Interviewer: What are the two starting sequences?

Designer: The target is a KEOPS complex Pcc1-like subunit from an unclassified Methanoregula, possibly one domain of it. The binder is an antibody Fv, with residues numbered straight along each chain.

Target: MQIEGTISTTHERAGCVADALRPDNLSSMETRAEGDRVITTISGRQVRSVIATVDDYLMNLAIAEDACSVSPHTAGAGRTRPAGKQEPR

Starting binder: VH: EVKLVESGGGLVQPGGSRKLSCAASGFTFSNEAMAWVRQAPGKGPEWVAFITGRSGKEYYADTVTGRFTISRENAKNTLYLEMSSLRSEDTAMYYCARDTFDRRERIPFDYWGQGTSVTVSS VL: DVVMTQTPLSLPVSLGDQASISCRSSQSLEEGMWSNNLHWYLQKPGQSPKLLIYKVSNRASGVPDRFSGSGSGTDFTLKISRVEAEDLGVYFCSQQFRGRFTFGGGTKLEIK

This is the structural model for those sequences.
Amino acid sequence: MQIEGTISTTHERAGCVADALRPDNLSSMETRAEGDRVITTISGRQVRSVIATVDDYLMNLAIAEDACSVSPHTAGAGRTRPAGKQEPR
Amino acid sequence: EVKLVESGGGLVQPGGSRKLSCAASGFTFSNEAMAWVRQAPGKGPEWVAFITGRSGKEYYADTVTGRFTISRENAKNTLYLEMSSLRSEDTAMYYCARDTFDRRERIPFDYWGQGTSVTVSS
Amino acid sequence: DVVMTQTPLSLPVSLGDQASISCRSSQSLEEGMWSNNLHWYLQKPGQSPKLLIYKVSNRASGVPDRFSGSGSGTDFTLKISRVEAEDLGVYFCSQQFRGRFTFGGGTKLEIK
Repeated sequence: MQIEGTISTTHERAGCVADALRPDNLSSMETRAEGDRVITTISGRQVRSVIATVDDYLMNLAIAEDACSVSPHTAGAGRTRPAGKQEPR
Repeated sequence: EVKLVESGGGLVQPGGSRKLSCAASGFTFSNEAMAWVRQAPGKGPEWVAFITGRSGKEYYADTVTGRFTISRENAKNTLYLEMSSLRSEDTAMYYCARDTFDRRERIPFDYWGQGTSVTVSS
Repeated sequence: DVVMTQTPLSLPVSLGDQASISCRSSQSLEEGMWSNNLHWYLQKPGQSPKLLIYKVSNRASGVPDRFSGSGSGTDFTLKISRVEAEDLGVYFCSQQFRGRFTFGGGTKLEIK
């Protein structure tokens, strides 16, 4: 019996976050970005295993999101502005 | 150049408290996860606590849960470890370490400080 | 907890020898161990640990190509093709699983 769960989260830099997560994903996980969302499917045969994988994923997600943040000192080096950042906000 | 400098160690009686600091420079501190790792004399390292960057999520080893608190002050580029109810088993060199994504690859504990010594003795 | 077991505990060598250090993890059944989350550190006498190899086989910045890592599943190996004096010290492997980090007990590389 296969158990599958989907986690969908919203991120300012969803593409960066998804790319950062994929190299560390187990073979039971698939991660993609759609717009401002990161969508990850996690599968397994045992509820305990799926829960453990979710816990680890959420930690990696937080680390990846923080690493994808733009600091004030990184202007022009891959800095991403929200829509309208070049316009009055 | 990445620099991590720990301070605040010393001799403490059992049951006592101590707060360690780690001053960081040479990188965007608020983006990087940070950890405390300790090493008792003659032993391998033992992870103590971990905190993510801006999101500030905290993780603790079972041996310290409820007694130690990791925190960070991103405006001051400083990581902290508040230790309470200290035991002789907590005697160790305490290191802070960085955990980062570099060019979309996670590099765990890629830099360590020089450490600060905590001795718990009656 | 995932227990990381290193062998040998002490590895005496002559300069120029090849050295091989083993790391084995206890967790492999239901959860499996992520082979790409295994890392190696060197602690030279009087110094803090420094990252040597990350994700099994990737050399950290500034690490000479005489260091190589390999392995999968629960069995991992660090090799030094030609030992130099600066390589002496204690080598530790480490792993992360479910937000917890564990280290091996170390292998001391020393001159015969």

Interviewer: Where does the binder sit, and how do we know?

Designer: It sits mainly on target helices. Ala62, Ile63 and Met59 offer a greasy surface, while Asp24, Asp55, Asp56 and Asp66 supply negative charge. The structures and binding effects described here are computed predictions, not measurements. In the starting model, the heavy chain's second loop covers Met59, Ala62 and Asp66, and the light chain reaches Asp24, Ala52 and Asp55.

Interviewer: Start with that second heavy loop. What does heavy phenylalanine 50 to glutamine do?

Designer: The variant is far less likely to bind, by the model. Phe50 lies against the target's Met59 and Ile63, but with Gln50 the model finds no pose it can trust. A likely reason is that a polar side chain suits those greasy neighbours poorly. The starting binder remains the working design.

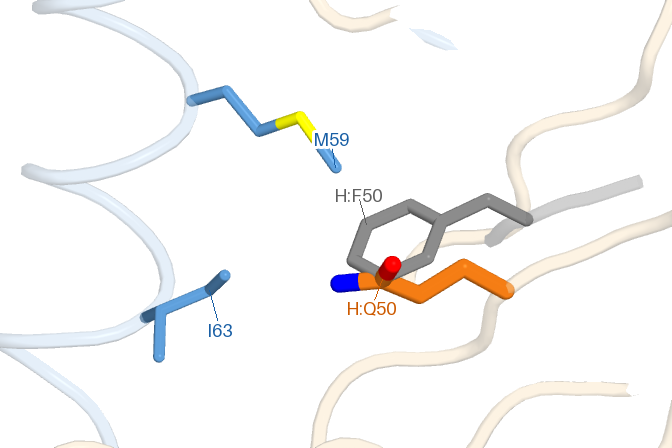
Heavy phenylalanine 50 (gray) to glutamine (orange), with target Met59 and Ile63 in blue. Each close-up shows one of several predicted models, with close polar atoms joined by dashes; some don't hold up in repeat predictions, and the text doesn't count them.

Interviewer: In the third light loop, what about light glycine 99 to threonine?

Designer: The modelled interface improves, and the edit is carried forward. Gly99 makes only slight contact with the target's Asp56 and Met59. Thr99 lies against Asp55 and Met59, and its backbone hydrogen-bonds to Asp56. Probably the added side chain supplies surface that glycine lacks.

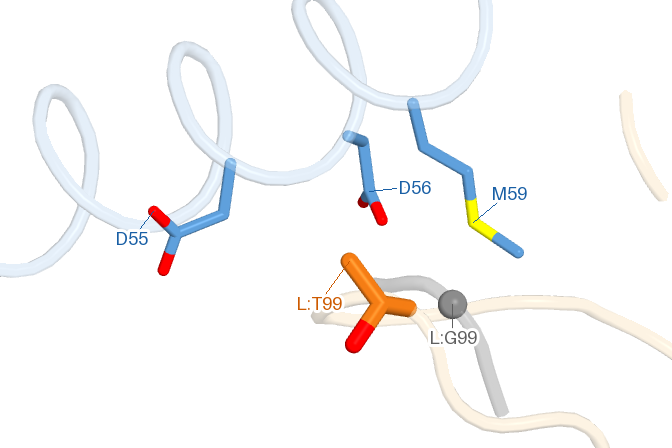
Light glycine 99 to threonine, near target Asp55, Asp56 and Met59.

Interviewer: Now two edits together: heavy aspartate 99 to isoleucine, in the third heavy loop, and light glutamine 96 to isoleucine, in the third light loop.

Designer: This variant ranks worse than the working design, which stays as it is. Heavy Asp99 has only a light touch on the target's Ile63, and Ile99 holds no steady contact. Light Gln96 hydrogen-bonds to Asp56; Ile96 cannot do so through its side chain and merely grazes Met59. The whole pose also differs, so the pair can't be untangled here.

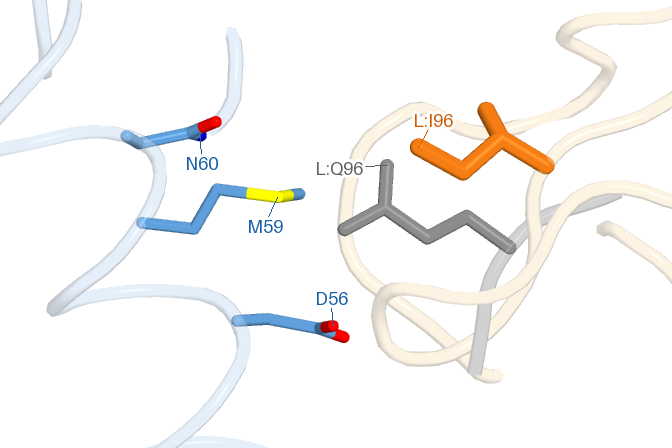
Light glutamine 96 to isoleucine, near target Asp56, Met59 and Asn60.

Interviewer: Back in the second heavy loop, how does heavy tyrosine 59 to leucine fare?

Designer: It is predicted to diminish binding severely, so Tyr59 stays. Tyr59 rests on the target's Met59, whereas Leu59 scarcely reaches it. The pose shifts, and light Arg98 loses its backbone hydrogen bond to Asp56. Leucine is still greasy, so the missing aromatic ring may be what matters.

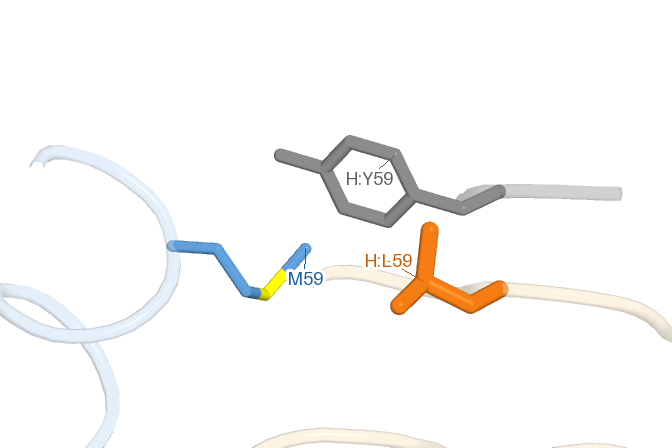
Heavy tyrosine 59 to leucine, beside target Met59.

Interviewer: And at the same position, heavy tyrosine 59 to arginine?

Designer: The modelled interface deteriorates just as markedly, and the working design is unchanged. Arg59 keeps contact with Met59 and even gains a salt bridge with the target's Asp55. Yet the pose moves, costing heavy Asn31 its hydrogen bond to Ser69's backbone and light Phe101 its contact with Met59. As with leucine, the aromatic ring is gone, and here a new charge pair doesn't make up for it.

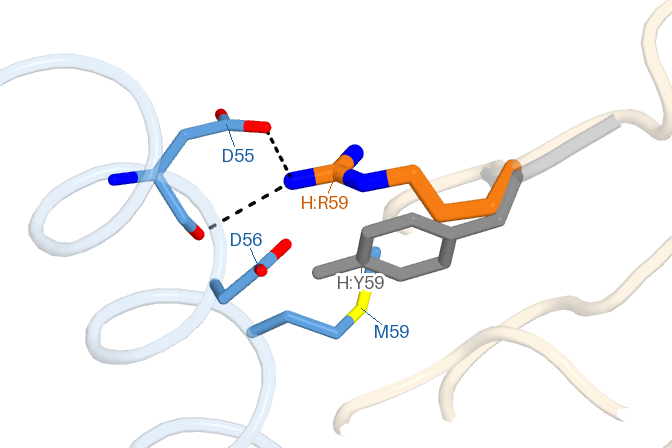
Heavy tyrosine 59 to arginine, with the old binder laid onto the new pose, near target Asp55, Asp56 and Met59.

Interviewer: What about heavy threonine 52 to tyrosine, in that loop, with light glutamate 30 to aspartate, in the first light loop?

Designer: Together they make the variant far less likely to bind, by the model, and neither is kept. Heavy Thr52 lightly touches the target's Ala62, Ile63 and Asp66; light Glu30 has no steady contact. No trustworthy pose emerges with both edits. The much bulkier tyrosine may crowd its surroundings, though the pairing leaves that unproven.

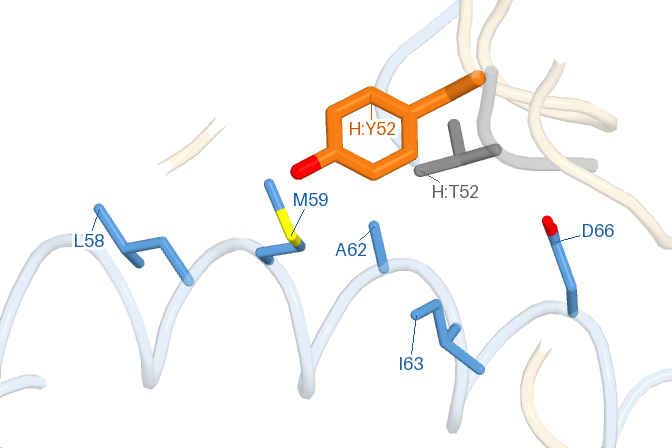
Heavy threonine 52 to tyrosine, near target Leu58, Met59, Ala62, Ile63 and Asp66.

Interviewer: Does heavy aspartate 99 to isoleucine behave differently on its own?

Designer: By itself it ranks far worse, and Asp99 remains. Asp99 only brushes the target's Ile63, and the variant yields no dependable pose. This makes isoleucine 99 a suspect in the earlier pair too. Contacts alone don't explain the size of the drop, since so little was there to lose.

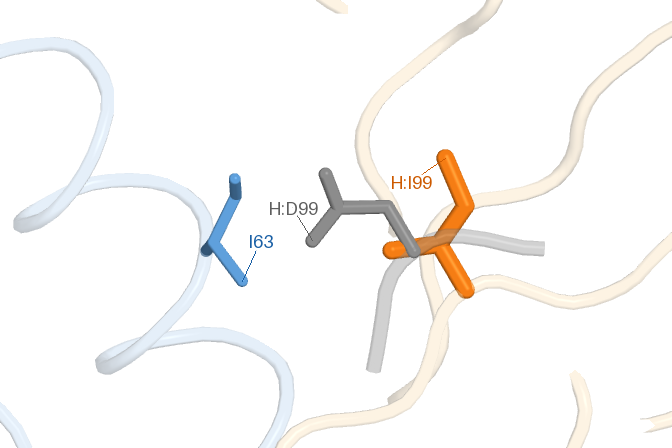
Heavy aspartate 99 to isoleucine, near target Ile63.

Interviewer: Next come heavy phenylalanine 27 to aspartate, in the first heavy loop, and heavy lysine 57 to arginine, in the second.

Designer: The pair is predicted to boost binding, and both edits join the working design. Neither residue 27 touches the target steadily, and Arg57 actually has a lighter hold on Ala62 than Lys57 did. The pose shifts, however: heavy Asn31 now hydrogen-bonds to Asp66's backbone, and light Gln96 to Asn60. The gain may come from that resettling, but credit can't be split between the edits.

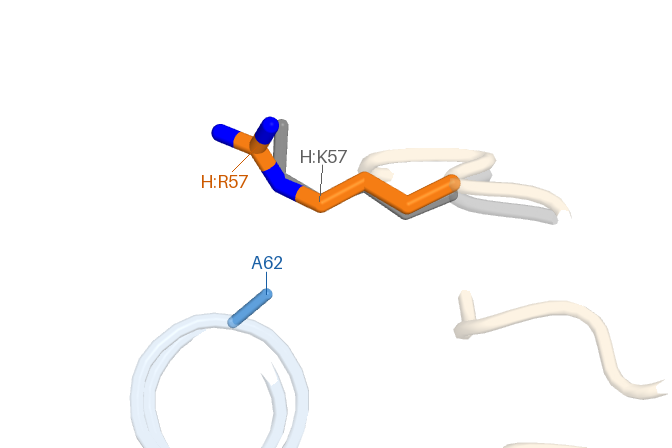
Heavy lysine 57 to arginine, beside target Ala62.

Interviewer: Consider three: heavy arginine 54 to glutamine, heavy arginine 106 to tyrosine and light arginine 98 to phenylalanine, in the second heavy, third heavy and third light loops.

Designer: The modelled interface deteriorates greatly, and all three arginines stay. Heavy Arg106 hydrogen-bonds to the target's Asn60 and lies on Ile63; light Arg98 rests on Ala52 and bonds through its backbone to Asp56. Heavy Arg54 makes slighter contact with Asp66 and Ser69. The variant has no reliable pose. Removing three positive charges beside an acidic surface is a plausible cause, but no single edit can be blamed.

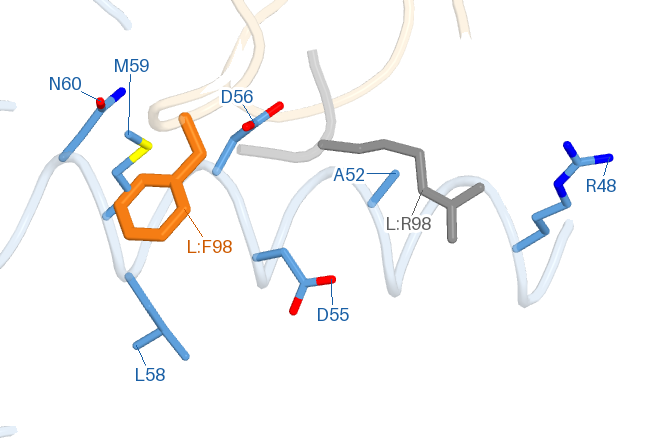
Light arginine 98 to phenylalanine, with the variant laid onto the earlier pose, near target Arg48, Ala52, Asp55, Asp56, Leu58, Met59 and Asn60.

Interviewer: Another three: heavy serine 55 to threonine, heavy aspartate 99 to serine and light methionine 33 to tyrosine, in the second heavy, third heavy and first light loops.

Designer: This variant is more likely to bind, by the model, and all three edits are carried forward. Heavy Thr55 keeps Ser55's bonds to Asp66 and adds contact with Ala62 and Glu65, plus a hydrogen bond to Ala62's backbone. Light Met33 lies on Ser28, Met29 and Thr53; Tyr33 instead covers Asp24, Leu26, Met29, Asp56, Tyr57 and Asn60, and hydrogen-bonds to Asn60. Heavy Ser99 has no steady contact. The pose also lets heavy Arg106 form a salt bridge with Asp24. Tyrosine's larger, partly polar side chain may help, but the credit is shared.

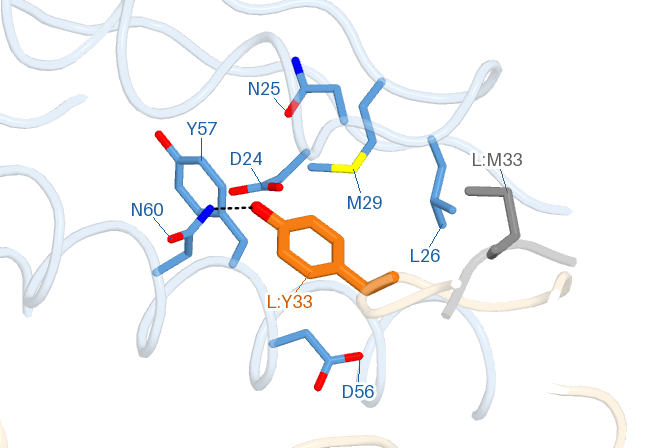
Light methionine 33 to tyrosine, with the old binder laid onto the new pose, near target Asp24, Asn25, Leu26, Met29, Asp56, Tyr57 and Asn60.

Interviewer: Now heavy glutamate 32 to aspartate, light glycine 32 to valine and light glutamine 96 to isoleucine, in the first heavy, first light and third light loops.

Designer: The variant ranks about level with the working design, so nothing is adopted. Heavy Glu32 loses a faint touch on the target's Arg79, light residue 32 still only grazes Leu26, and light Gln96 gives up a slight contact with Met59. Such marginal contacts plausibly explain the small effect.

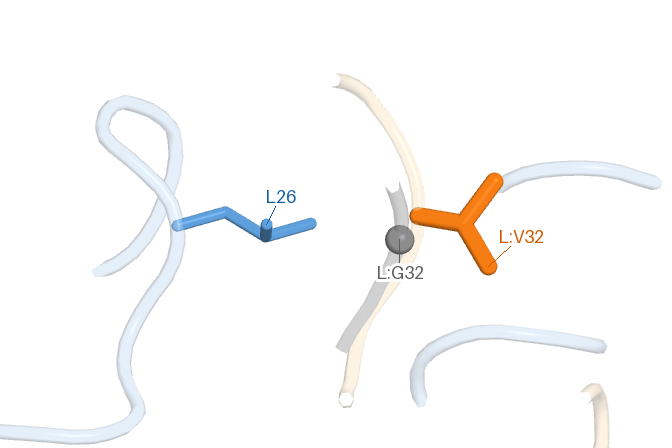
Light glycine 32 to valine, near target Leu26.

Interviewer: How about heavy asparagine 31 to arginine, in the first loop, with heavy arginine 106 to glutamine, in the third?

Designer: The pair is predicted to diminish binding sharply, and neither is kept. Arg31 rests on Asp66 but loses Asn31's hydrogen bond to that residue's backbone. Gln106 still touches Ile63, yet gives up the salt bridge with Asp24 and the hydrogen bonds to Asn60 and Ala20's backbone. Glutamine has no charge to pair with Asp24, which may contribute, though the edits aren't separated.

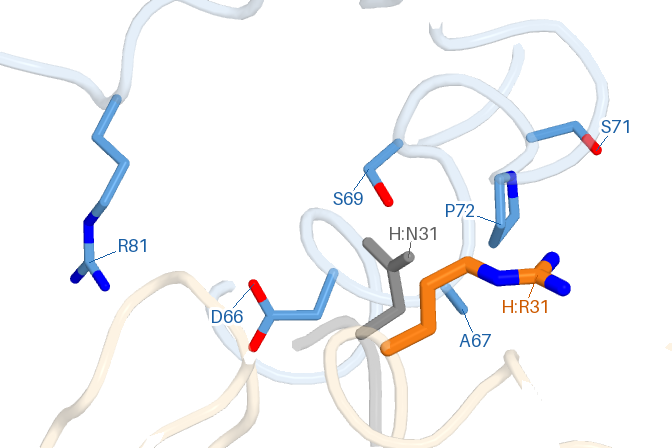
Heavy asparagine 31 to arginine, near target Asp66, Ala67, Ser69, Ser71, Pro72 and Arg81.

Interviewer: What of two light edits, glycine 32 to serine and phenylalanine 101 to tyrosine, in the first and third loops?

Designer: Predicted binding hardly changes, and the working design stands. Light Phe101 sits against the target's Met59, while Tyr101 touches it more lightly. Ser32 keeps the same faint contact with Leu26. A shifted pose gives heavy Arg103 new contacts with Ala67 and Val70's backbone, which may offset the loss.

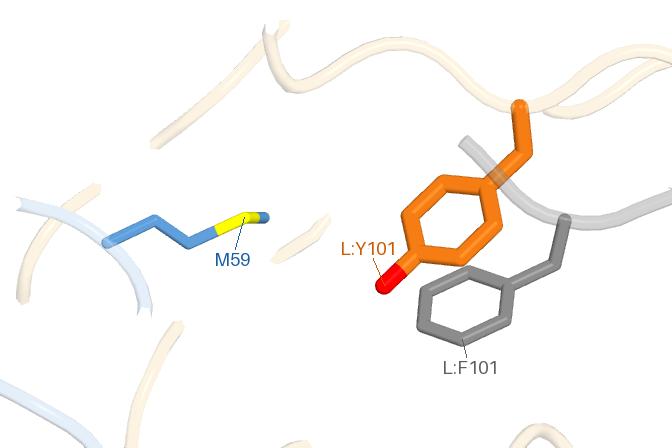
Light phenylalanine 101 to tyrosine, beside target Met59.

Interviewer: And heavy threonine 55 back to serine, in the second loop, with heavy threonine 100 to serine, in the third?

Designer: The variant ranks far worse, so both threonines remain. Ser55 keeps its bonds to Asp66 but loses contact with Ala62 and Glu65 and the hydrogen bond to Ala62's backbone. Heavy Arg106 also loses its salt bridge with Asp24. Serine's smaller size may explain the lost packing; Thr100 only grazed Arg81, but its part isn't isolated.

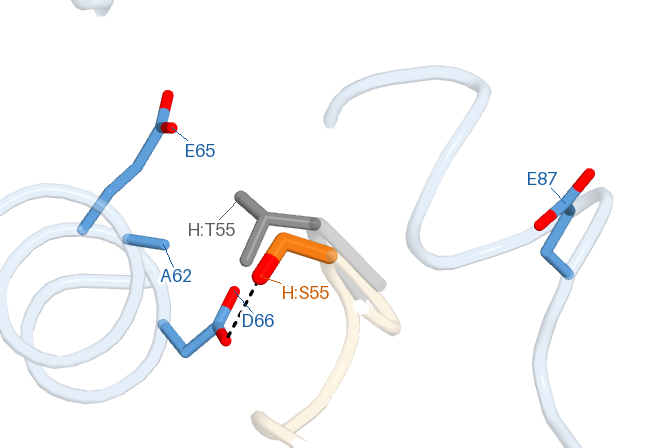
Heavy threonine 55 to serine, near target Ala62, Glu65, Asp66 and Glu87.

Interviewer: Does heavy threonine 55 to lysine suit those acidic neighbours?

Designer: No; by the model it is much less likely to bind, and Thr55 stays. Thr55 bonds with Asp66 and fits against Ala62 and Glu65, whereas Lys55 leaves no pose worth trusting. Opposite charge evidently isn't enough here; lysine's greater length may be the trouble.

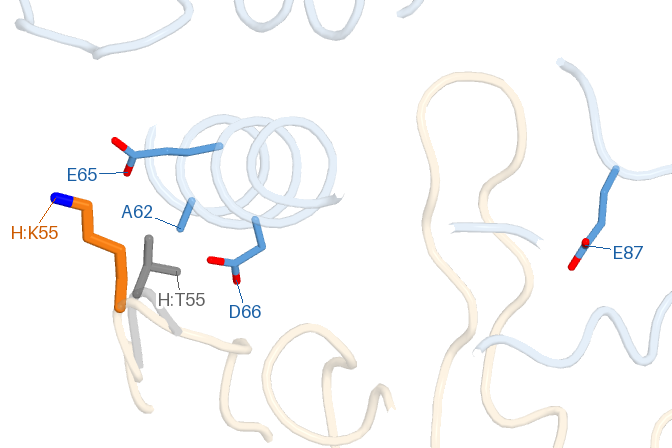
Heavy threonine 55 to lysine, near target Ala62, Glu65, Asp66 and Glu87.

Interviewer: Then heavy arginine 54 to leucine and heavy arginine 57 to methionine, in the second heavy loop, plus light arginine 98 to valine, in the third light loop.

Designer: The modelled interface deteriorates badly, and none is adopted. Leu54 keeps the backbone bond to Asp66, and Met57 still rests on Ala62. Light Val98, though, loses the salt bridge with Asp56 and the contact with Ala52, and light Trp34 and Phe101 come away from Met59. Loss of charge at light 98 is a reasonable suspect, not a proven one.

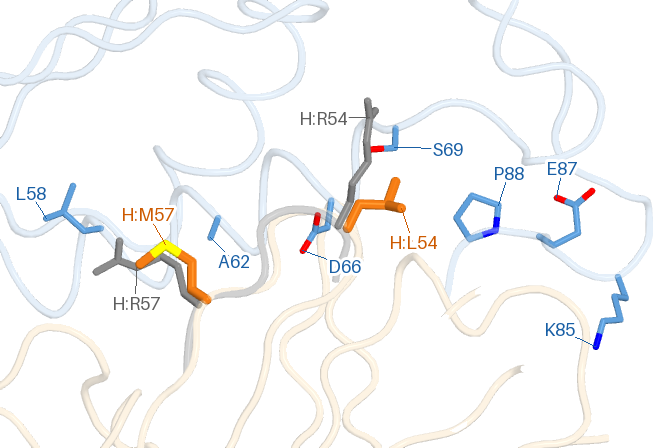
Heavy arginine 54 to leucine and arginine 57 to methionine, near target Leu58, Ala62, Asp66, Ser69, Lys85, Glu87 and Pro88.

Interviewer: Finally, heavy glutamate 32 to aspartate, in the first loop, and heavy arginine 98 to leucine, leading into the third?

Designer: This variant ranks far worse, in a different pose, and the working design is untouched. Glu32 only brushes Arg79, and Arg98 has no steady target contact before or after. The aspartate was harmless in an earlier combination, so suspicion falls on leucine 98, but the contacts don't say why.

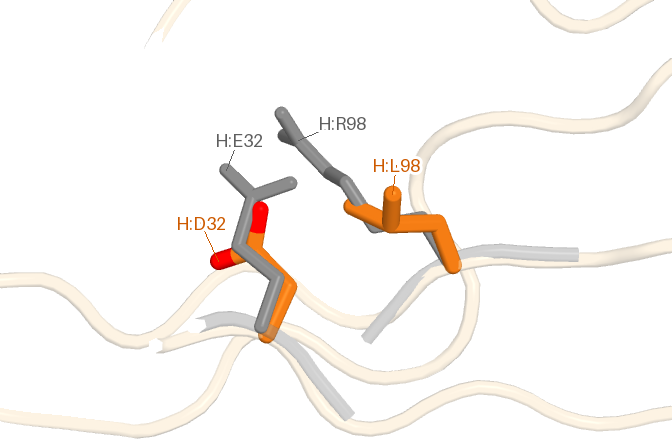
Heavy glutamate 32 to aspartate and arginine 98 to leucine, with the old binder laid onto the new pose and no target residue close enough to draw.

Interviewer: Which design stands at the end?

Designer: The one with heavy Thr55, heavy Ser99 and light Tyr33, built on the earlier gains: light Thr99, heavy Asp27 and heavy Arg57. It ranks far better than the starting binder, with a confidently predicted interface.

Final binder: VH: EVKLVESGGGLVQPGGSRKLSCAASGDTFSNEAMAWVRQAPGKGPEWVAFITGRTGREYYADTVTGRFTISRENAKNTLYLEMSSLRSEDTAMYYCARSTFDRRERIPFDYWGQGTSVTVSS VL: DVVMTQTPLSLPVSLGDQASISCRSSQSLEEGYWSNNLHWYLQKPGQSPKLLIYKVSNRASGVPDRFSGSGSGTDFTLKISRVEAEDLGVYFCSQQFRTRFTFGGGTKLEIK

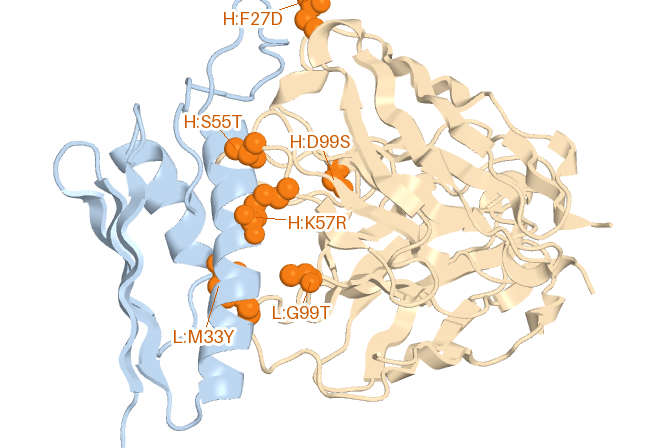
The whole final complex, with the target pale blue, the binder pale orange and the side chains changed from the start as orange spheres.

Interviewer: So what does this target want from a binder?

Designer: The predictions favor aromatic side chains over the greasy helix surface: heavy Phe50 and Tyr59 against Met59. Glutamine fails at 50, and both leucine and arginine fail at 59. At heavy 55, they favor threonine, small enough to fit yet able to bond with Asp66 and touch Ala62. Lysine fails there alone, and serine fails alongside another edit. Heavy 52 probably also wants something small, though tyrosine was tried only in a pair.

On the light chain, threonine at 99 has clear support of its own, while tyrosine at 33 looks useful but shares its credit. Arginines at heavy 106 and light 98 pair with Asp24 and Asp56; every variant replacing them does badly, always with other edits present. Positive charge is no cure-all, as heavy 55 and 59 show.

Avoid isoleucine at heavy 99, and be wary of replacing heavy Arg98, even though neither position leans on the target. Light 32 and light 101 seem more forgiving in the changes tried. Whether any of these designs really binds remains unknown.